Interviewer: The starting design is a 66-residue minibinder against a SnoaL-like domain-containing protein from Myxococcota.

Target: MTTDPKSIALAYIDACGRKDLDAVAPLLAQDMRFVGPGNTLTGSKPYLAVLRRLGPVWERSDVKKVFTDGADVCVIYDFVTPTAGSVPIVEWLRVAGGRIVSVTLFFDRVAFKPASDELARRAGS

Starting binder: SDMAEAARRLLRRINRAVDEGDGERAAELIERFEDLAPLFPLFSDDPEELEREYRKVKEKYERRFN

A model of the two together, with the target as the first chain:
Amino acid sequence: MTTDPKSIALAYIDACGRKDLDAVAPLLAQDMRFVGPGNTLTGSKPYLAVLRRLGPVWERSDVKKVFTDGADVCVIYDFVTPTAGSVPIVEWLRVAGGRIVSVTLFFDRVAFKPASDELARRAGS
Amino acid sequence: SDMAEAARRLLRRINRAVDEGDGERAAELIERFEDLAPLFPLFSDDPEELEREYRKVKEKYERRFN
């Protein structure tokens, strides 16, 4: 069983890209914090709901680079979508006690707009 | 953002359906809003304001139909 922050972060990114939320859930601390470009969330349950709703536009995640500094892992990957193409993501994860305790996302919402518009259309129409 | 615009469009439609006494249409629109809401932290600028607006509309619905 690994508690290595890099291994945990990469397992999480891979599970998300496969949309395997059952594999994602045990990697998250229940009281984790999510920081997105718009606002923040607390708790793994509301965060898993976000990941579930991204499913229609999330074809895969293509990892490009990983940086580590102790408990901090920064993963640069492409979020591949049918509508917006490939959108670069910088995801900063912090790991404690073998679980992800925080996720901070950096991405260009303008580049992602065709995908987020598709999600809005599916829910709002 | 388009996410916030979609959310506010749904709120206006819910409000209208409630005012018209169409509880079935209002309930359908409420479900659509709730399907969208998990995405607000990623794609809307003020998700707390959207939640506050939704709460007001939801209470209006409940007063009239529940």

How does it sit?

Designer: Mostly through its second helix. Binder Leu39, Leu42 and Phe43 cover a hydrophobic patch that includes target Phe34, Val50, Leu54, Phe107, Phe112 and Leu119. Binder Asp35 and Asp45 form salt bridges with target Arg53 and Arg109, while the first helix meets the target's C-terminal end. These structures and all effects on binding are computed predictions, not measurements.

Interviewer: Taking that as the reference, how is binding affected by L39M/S44R?

Designer: Negatively, in the prediction, and no reliable pose emerges. Binder Leu39 lies against target Arg53, Leu54 and Leu119, and Ser44 is near target Arg109. Methionine may fit less well, or the arginines may repel.

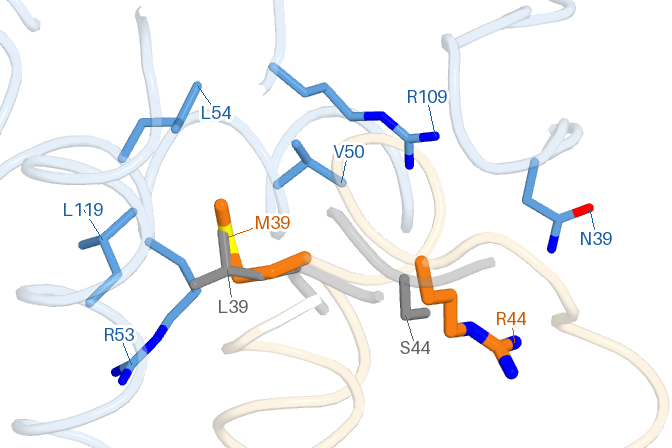
L39M/S44R near target Arg53, Leu54, Arg109 and Leu119, with old side chains gray, new ones orange and target residues blue. These views use one predicted model apiece and draw its polar contacts as dashes; some don't hold up in repeat predictions, and the text doesn't count them.

Interviewer: Explain briefly how L42D/F43L changes binding.

Designer: It severely erodes predicted binding, leaving the pose uncertain. Binder Leu42 covers target Phe34, Val50 and Leu54, and Phe43 reaches target Phe107 and Phe112. Burying a carboxylate is probably costly, though losing the aromatic ring could also matter.

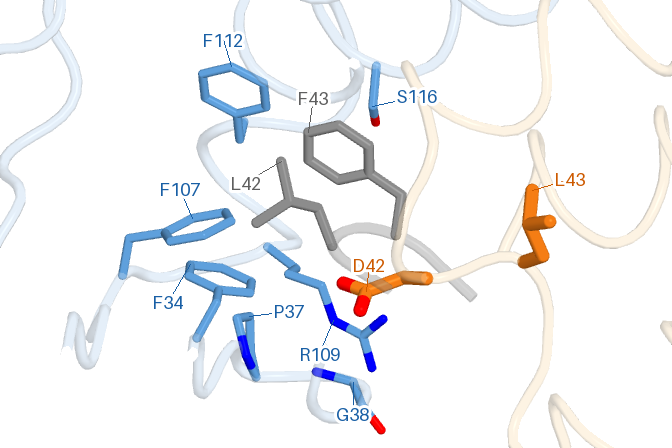
L42D/F43L laid onto the earlier pose, near target Phe34, Phe107 and Phe112.

Interviewer: Is binding diminished with S1M/L29A?

Designer: No, it is predicted to improve, and this becomes the reference. Binder Met1 only grazes target Asp117, Ala120 and Arg121, and position 29 has no lasting contact either way. Binder Asp2 loses its salt bridge to target Lys113, but also an unfavorable approach to target Asp117. The contacts don't clearly explain the gain.

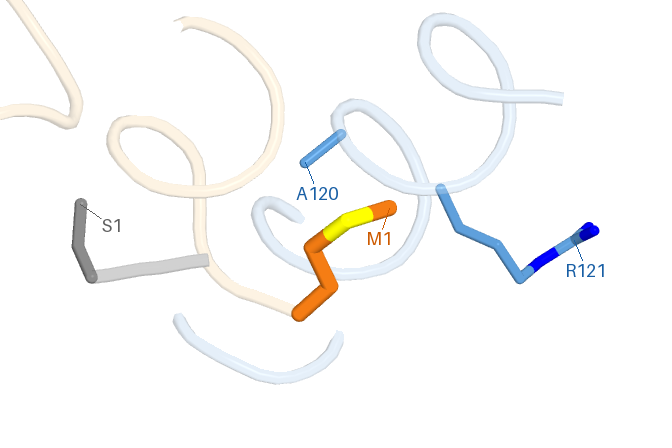
S1M near target Ala120 and Arg121, with the old binder laid onto the new pose.

Interviewer: Is D35W/P38Y bad news for binding?

Designer: It's good news, by the prediction, and both mutations carry forward. Binder Trp35 gives up the salt bridge to target Arg53 but still rests against it, keeps the backbone hydrogen bond and adds target Ala123. Binder Tyr38 trades target Val50 for Pro46. Broader nonpolar contact may be the benefit.

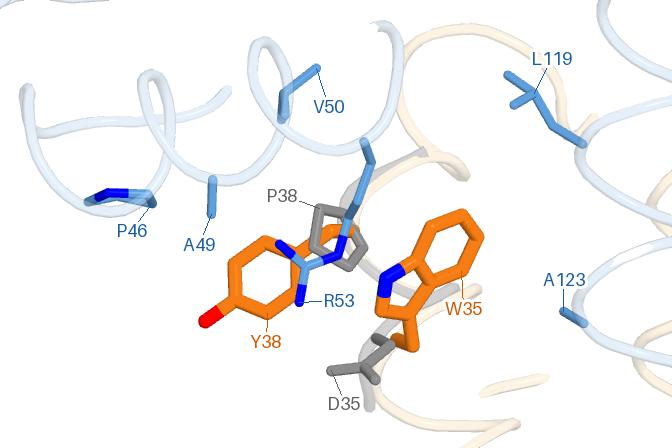
D35W/P38Y among target Pro46, Ala49, Arg53 and Ala123.

Interviewer: What does L10F do to binding?

Designer: It lowers predicted binding. In the binder's first helix, Phe10 adds target Ala123 to leucine's contact with Gly124. However, binder Met1 and Ala6 lose contacts, and Arg13 loses its hydrogen bond to target Gly124. The ring may unsettle its neighbors.

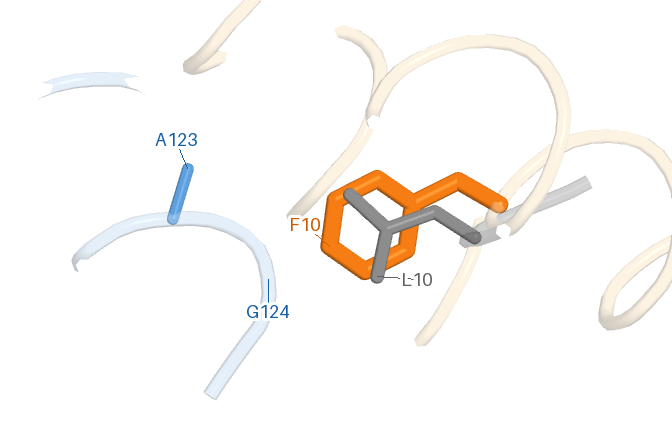
L10F beside target Ala123 and Gly124.

Interviewer: How does R32G change binding?

Designer: It is expected to erode it. Binder Arg32 hydrogen-bonds to the backbone of target Ala123 and Ser125, whereas glycine only brushes Ala123. Glycine may also loosen the second helix.

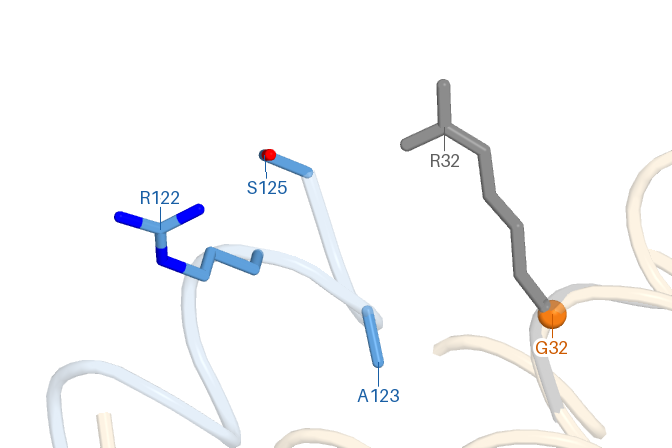
R32G near target Arg122, Ala123 and Ser125.

Interviewer: Does L10F/N15D diminish binding?

Designer: Yes, in the prediction. Binder position 15 stays clear of the target, and the gains and losses repeat those of L10F alone, so the phenylalanine is the likely cause.

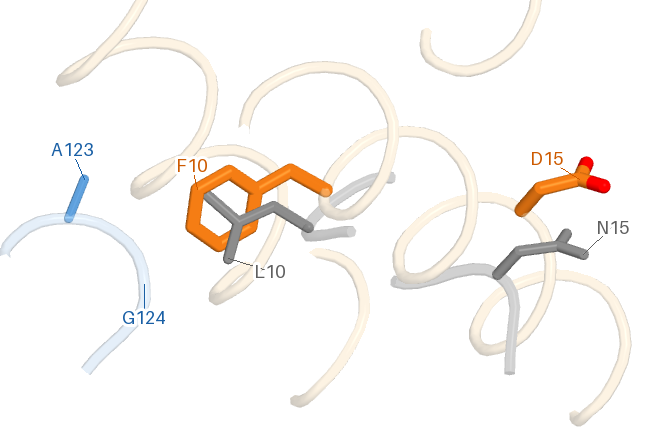
L10F/N15D, with target Ala123 and Gly124.

Interviewer: Is D2S bad news?

Designer: Neither good nor bad for predicted binding, so the reference stands. Aspartate or serine, this binder loop residue only skims target Lys113, Asp117 and Ala120.

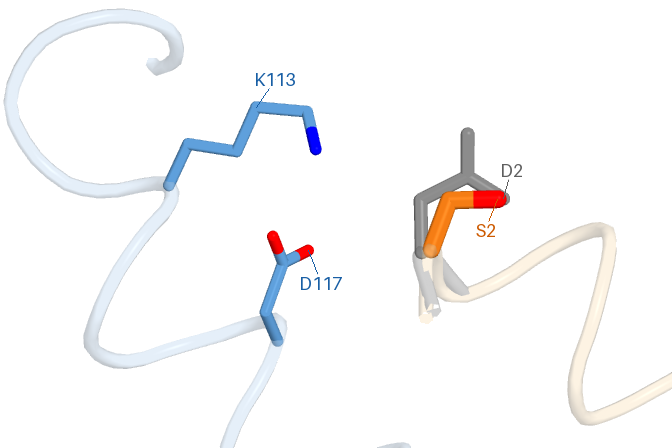
D2S near target Lys113 and Asp117.

Interviewer: How is binding affected by D2S/M3I/Y38P/S44V?

Designer: Positively, the prediction says, making this the reference. Binder Ile3 reaches target Ser116 and Leu119 as well as methionine's partner, Ala120. The restored Pro38 gives up target Pro46, Val44 loses serine's backbone hydrogen bond to target Arg109, and Ser2 stays peripheral. The wider contact at position 3 may help, but this design can't apportion credit.

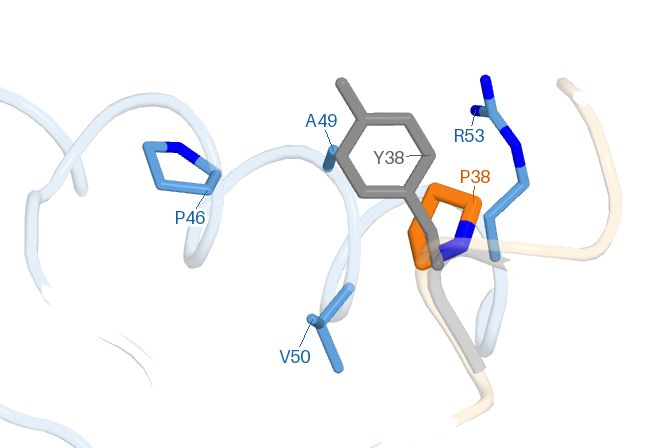
Y38P beside target Pro46, Ala49, Val50 and Arg53.

Interviewer: Explain how the reversal V44S changes binding.

Designer: It erodes predicted binding, so valine does contribute. Both residues only graze target Arg109, with serine also brushing target Asn39, so the contacts don't show why.

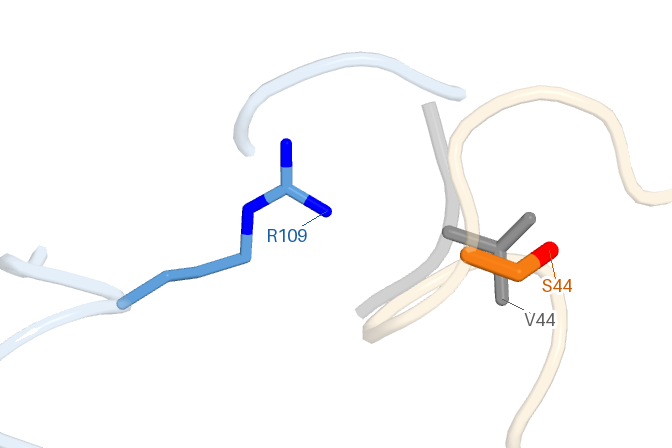
V44S near target Arg109.

Interviewer: Is binding diminished with A6G/R13Y/E34R/D45N?

Designer: Yes, it is modelled as weaker. Binder position 6 loses target Ala120, and position 13 its hydrogen bond to target Gly124. Binder Asn45 reduces the salt bridge with target Arg109 to a hydrogen bond, while Arg34 brings positive charge near target Arg53. Any of these might outweigh binder Trp35's added contact with target Leu119.

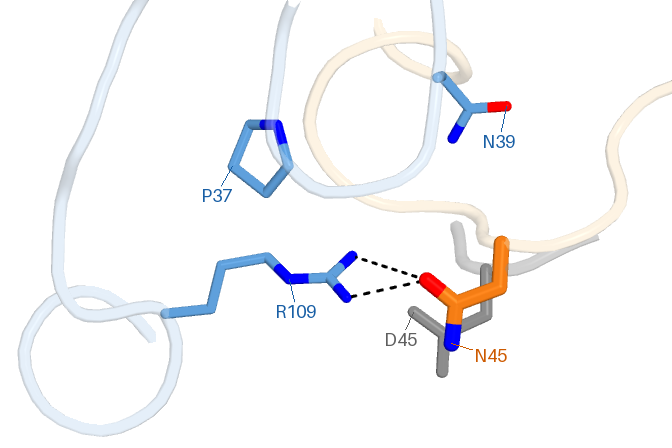
D45N near target Pro37, Asn39 and Arg109.

Interviewer: Is P47N bad news for binding?

Designer: Neither bad nor good, as computed, and it isn't kept. In the binder's third helix, Pro47 leans on target Asn39, which asparagine only brushes. That contact, and the one lost between binder Ile3 and target Leu119, seem dispensable.

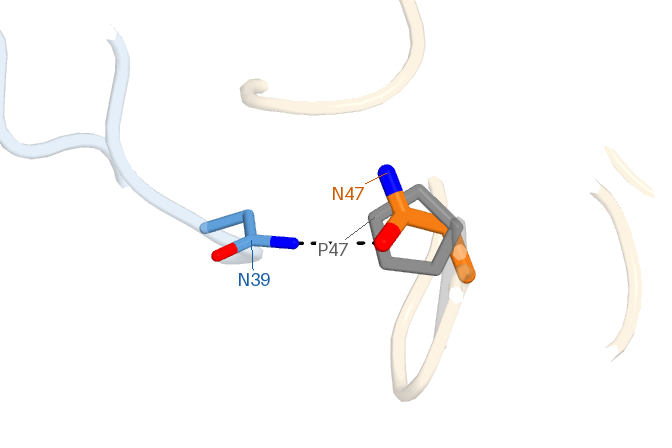
P47N beside target Asn39.

Interviewer: How does R13E/L39E/L42V/D45T affect binding?

Designer: Very negatively in the prediction, with no dependable pose. Binder Leu39 becomes charged beside target Leu54 and Leu119, and Leu42 shrinks on the same patch. The side chains that bond to target Gly124 and Arg109 go too, so the damage may be shared.

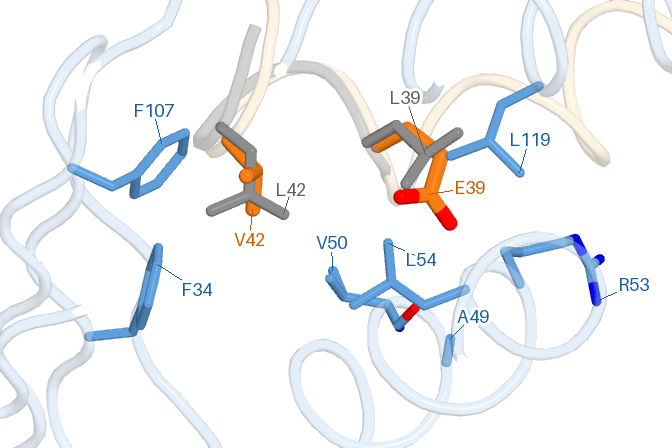
L39E/L42V among target Phe34, Val50, Arg53, Leu54 and Leu119.

Interviewer: Explain how L10F changes binding in the present reference.

Designer: Here it boosts predicted binding and is kept. Binder Leu10 now only grazes target Ala123, whereas phenylalanine lies along target Ala123, Gly124 and Ser125, although binder Ile3, Ala6 and Pro41 each shed a contact. The same mutation hurt earlier, so the intervening changes presumably alter how this helix meets the target's tail.

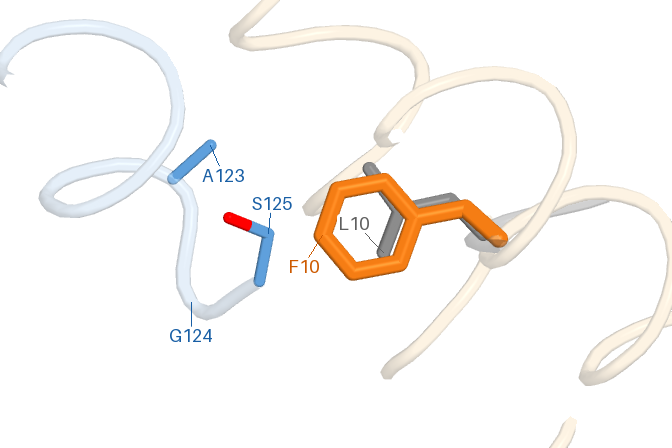
L10F alongside target Ala123, Gly124 and Ser125.

Interviewer: Does W35V/L42M diminish binding?

Designer: Yes, predicted binding drops. Binder Val35 loses tryptophan's contacts with target Leu119 and Arg122, and the backbone hydrogen bond to target Arg53. Binder Met42 keeps all of leucine's partners and adds target Leu105. That points toward position 35, without isolating it.

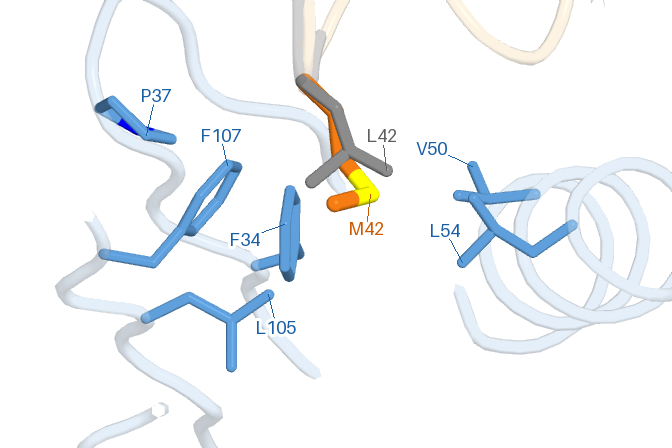
L42M among target Phe34, Val50, Leu54, Leu105 and Phe107.

Interviewer: Is R13N/L42S bad news?

Designer: Yes, very bad news for predicted binding. Binder Ser42 loses target Leu54 and Phe107 and only skims Phe34 and Val50. Since binder Arg13 has just a faint contact with target Gly124 to lose, the small polar residue on the hydrophobic patch is the likelier cause.

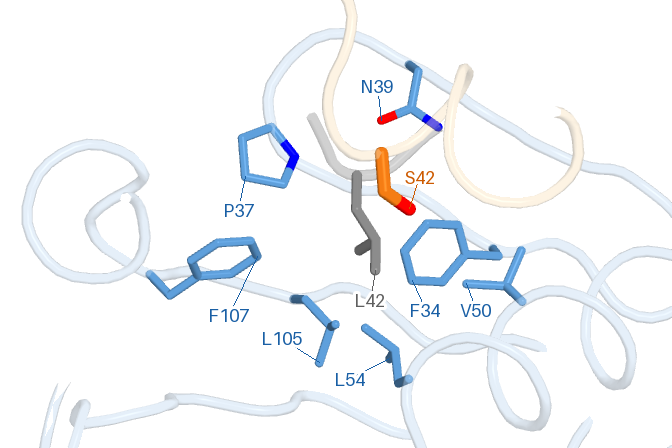
L42S near target Phe34, Val50, Leu54 and Phe107.

Interviewer: How is binding affected by R13K?

Designer: It isn't, really, in the prediction, and the reference stays. Lysine preserves the binder's positive charge and the same glancing contact with target Gly124.

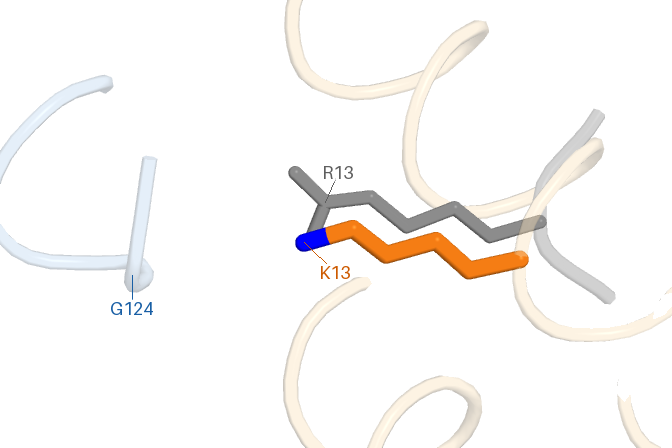
R13K near target Gly124.

Interviewer: Explain briefly how P41Y changes binding.

Designer: It sharply erodes predicted binding, and no trustworthy pose remains. Binder Pro41 sits against target Phe34. Tyrosine may be too bulky there, or proline may shape the backbone that positions binder Leu42 and Phe43.

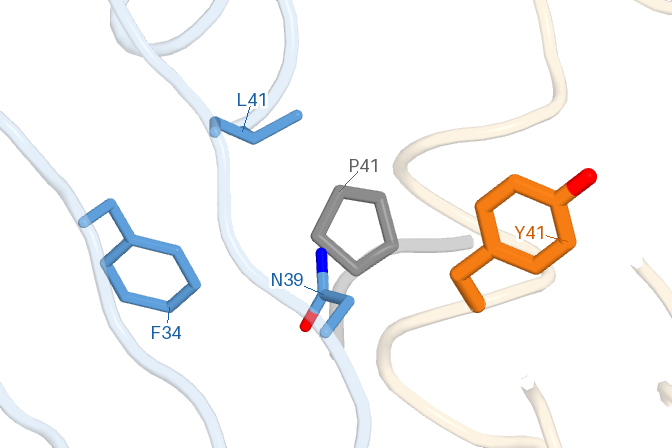
P41Y near target Phe34, Asn39 and Leu41.

Interviewer: Which design is best overall?

Designer: The one carrying S1M/D2S/M3I/L10F/L29A/D35W/S44V. It is predicted to bind far better than the start, with a confidently modelled interface.

Final binder: MSIAEAARRFLRRINRAVDEGDGERAAEAIERFEWLAPLFPLFVDDPEELEREYRKVKEKYERRFN

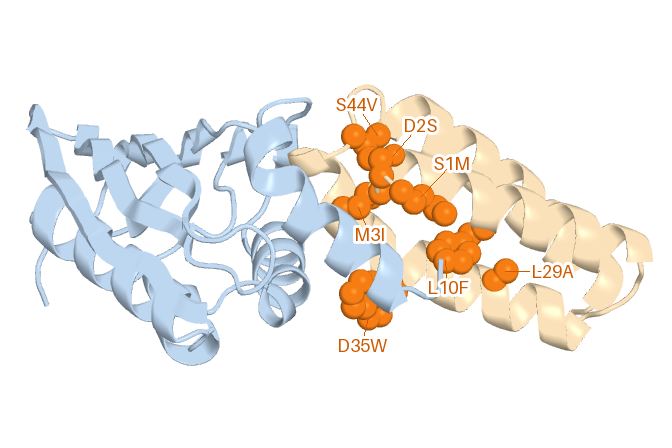
The final complex, with the target pale blue, the binder pale orange and side chains that differ from the start as orange spheres.

Interviewer: So what does this target want from a binder?

Designer: The predictions favor a hydrophobic center, with binder Leu39, Leu42 and Phe43 over target Phe34, Val50, Leu54, Phe107, Phe112 and Leu119, and a compact proline at 41. Around it they favor a large aromatic at 35 against target Arg53 and the C-terminal helix, arginine at 32 to bond with the target's backbone, and valine over serine at 44. Binder Ile3 and Asp45, which pairs with target Arg109, also look useful, though neither is changed alone. Phenylalanine at 10 helps only in the later background, while positions 2 and 47 tolerate the polar replacements tried.

They disfavor glycine at 32 and, most strongly, tyrosine at 41 and designs that put charged or small polar side chains into the hydrophobic center.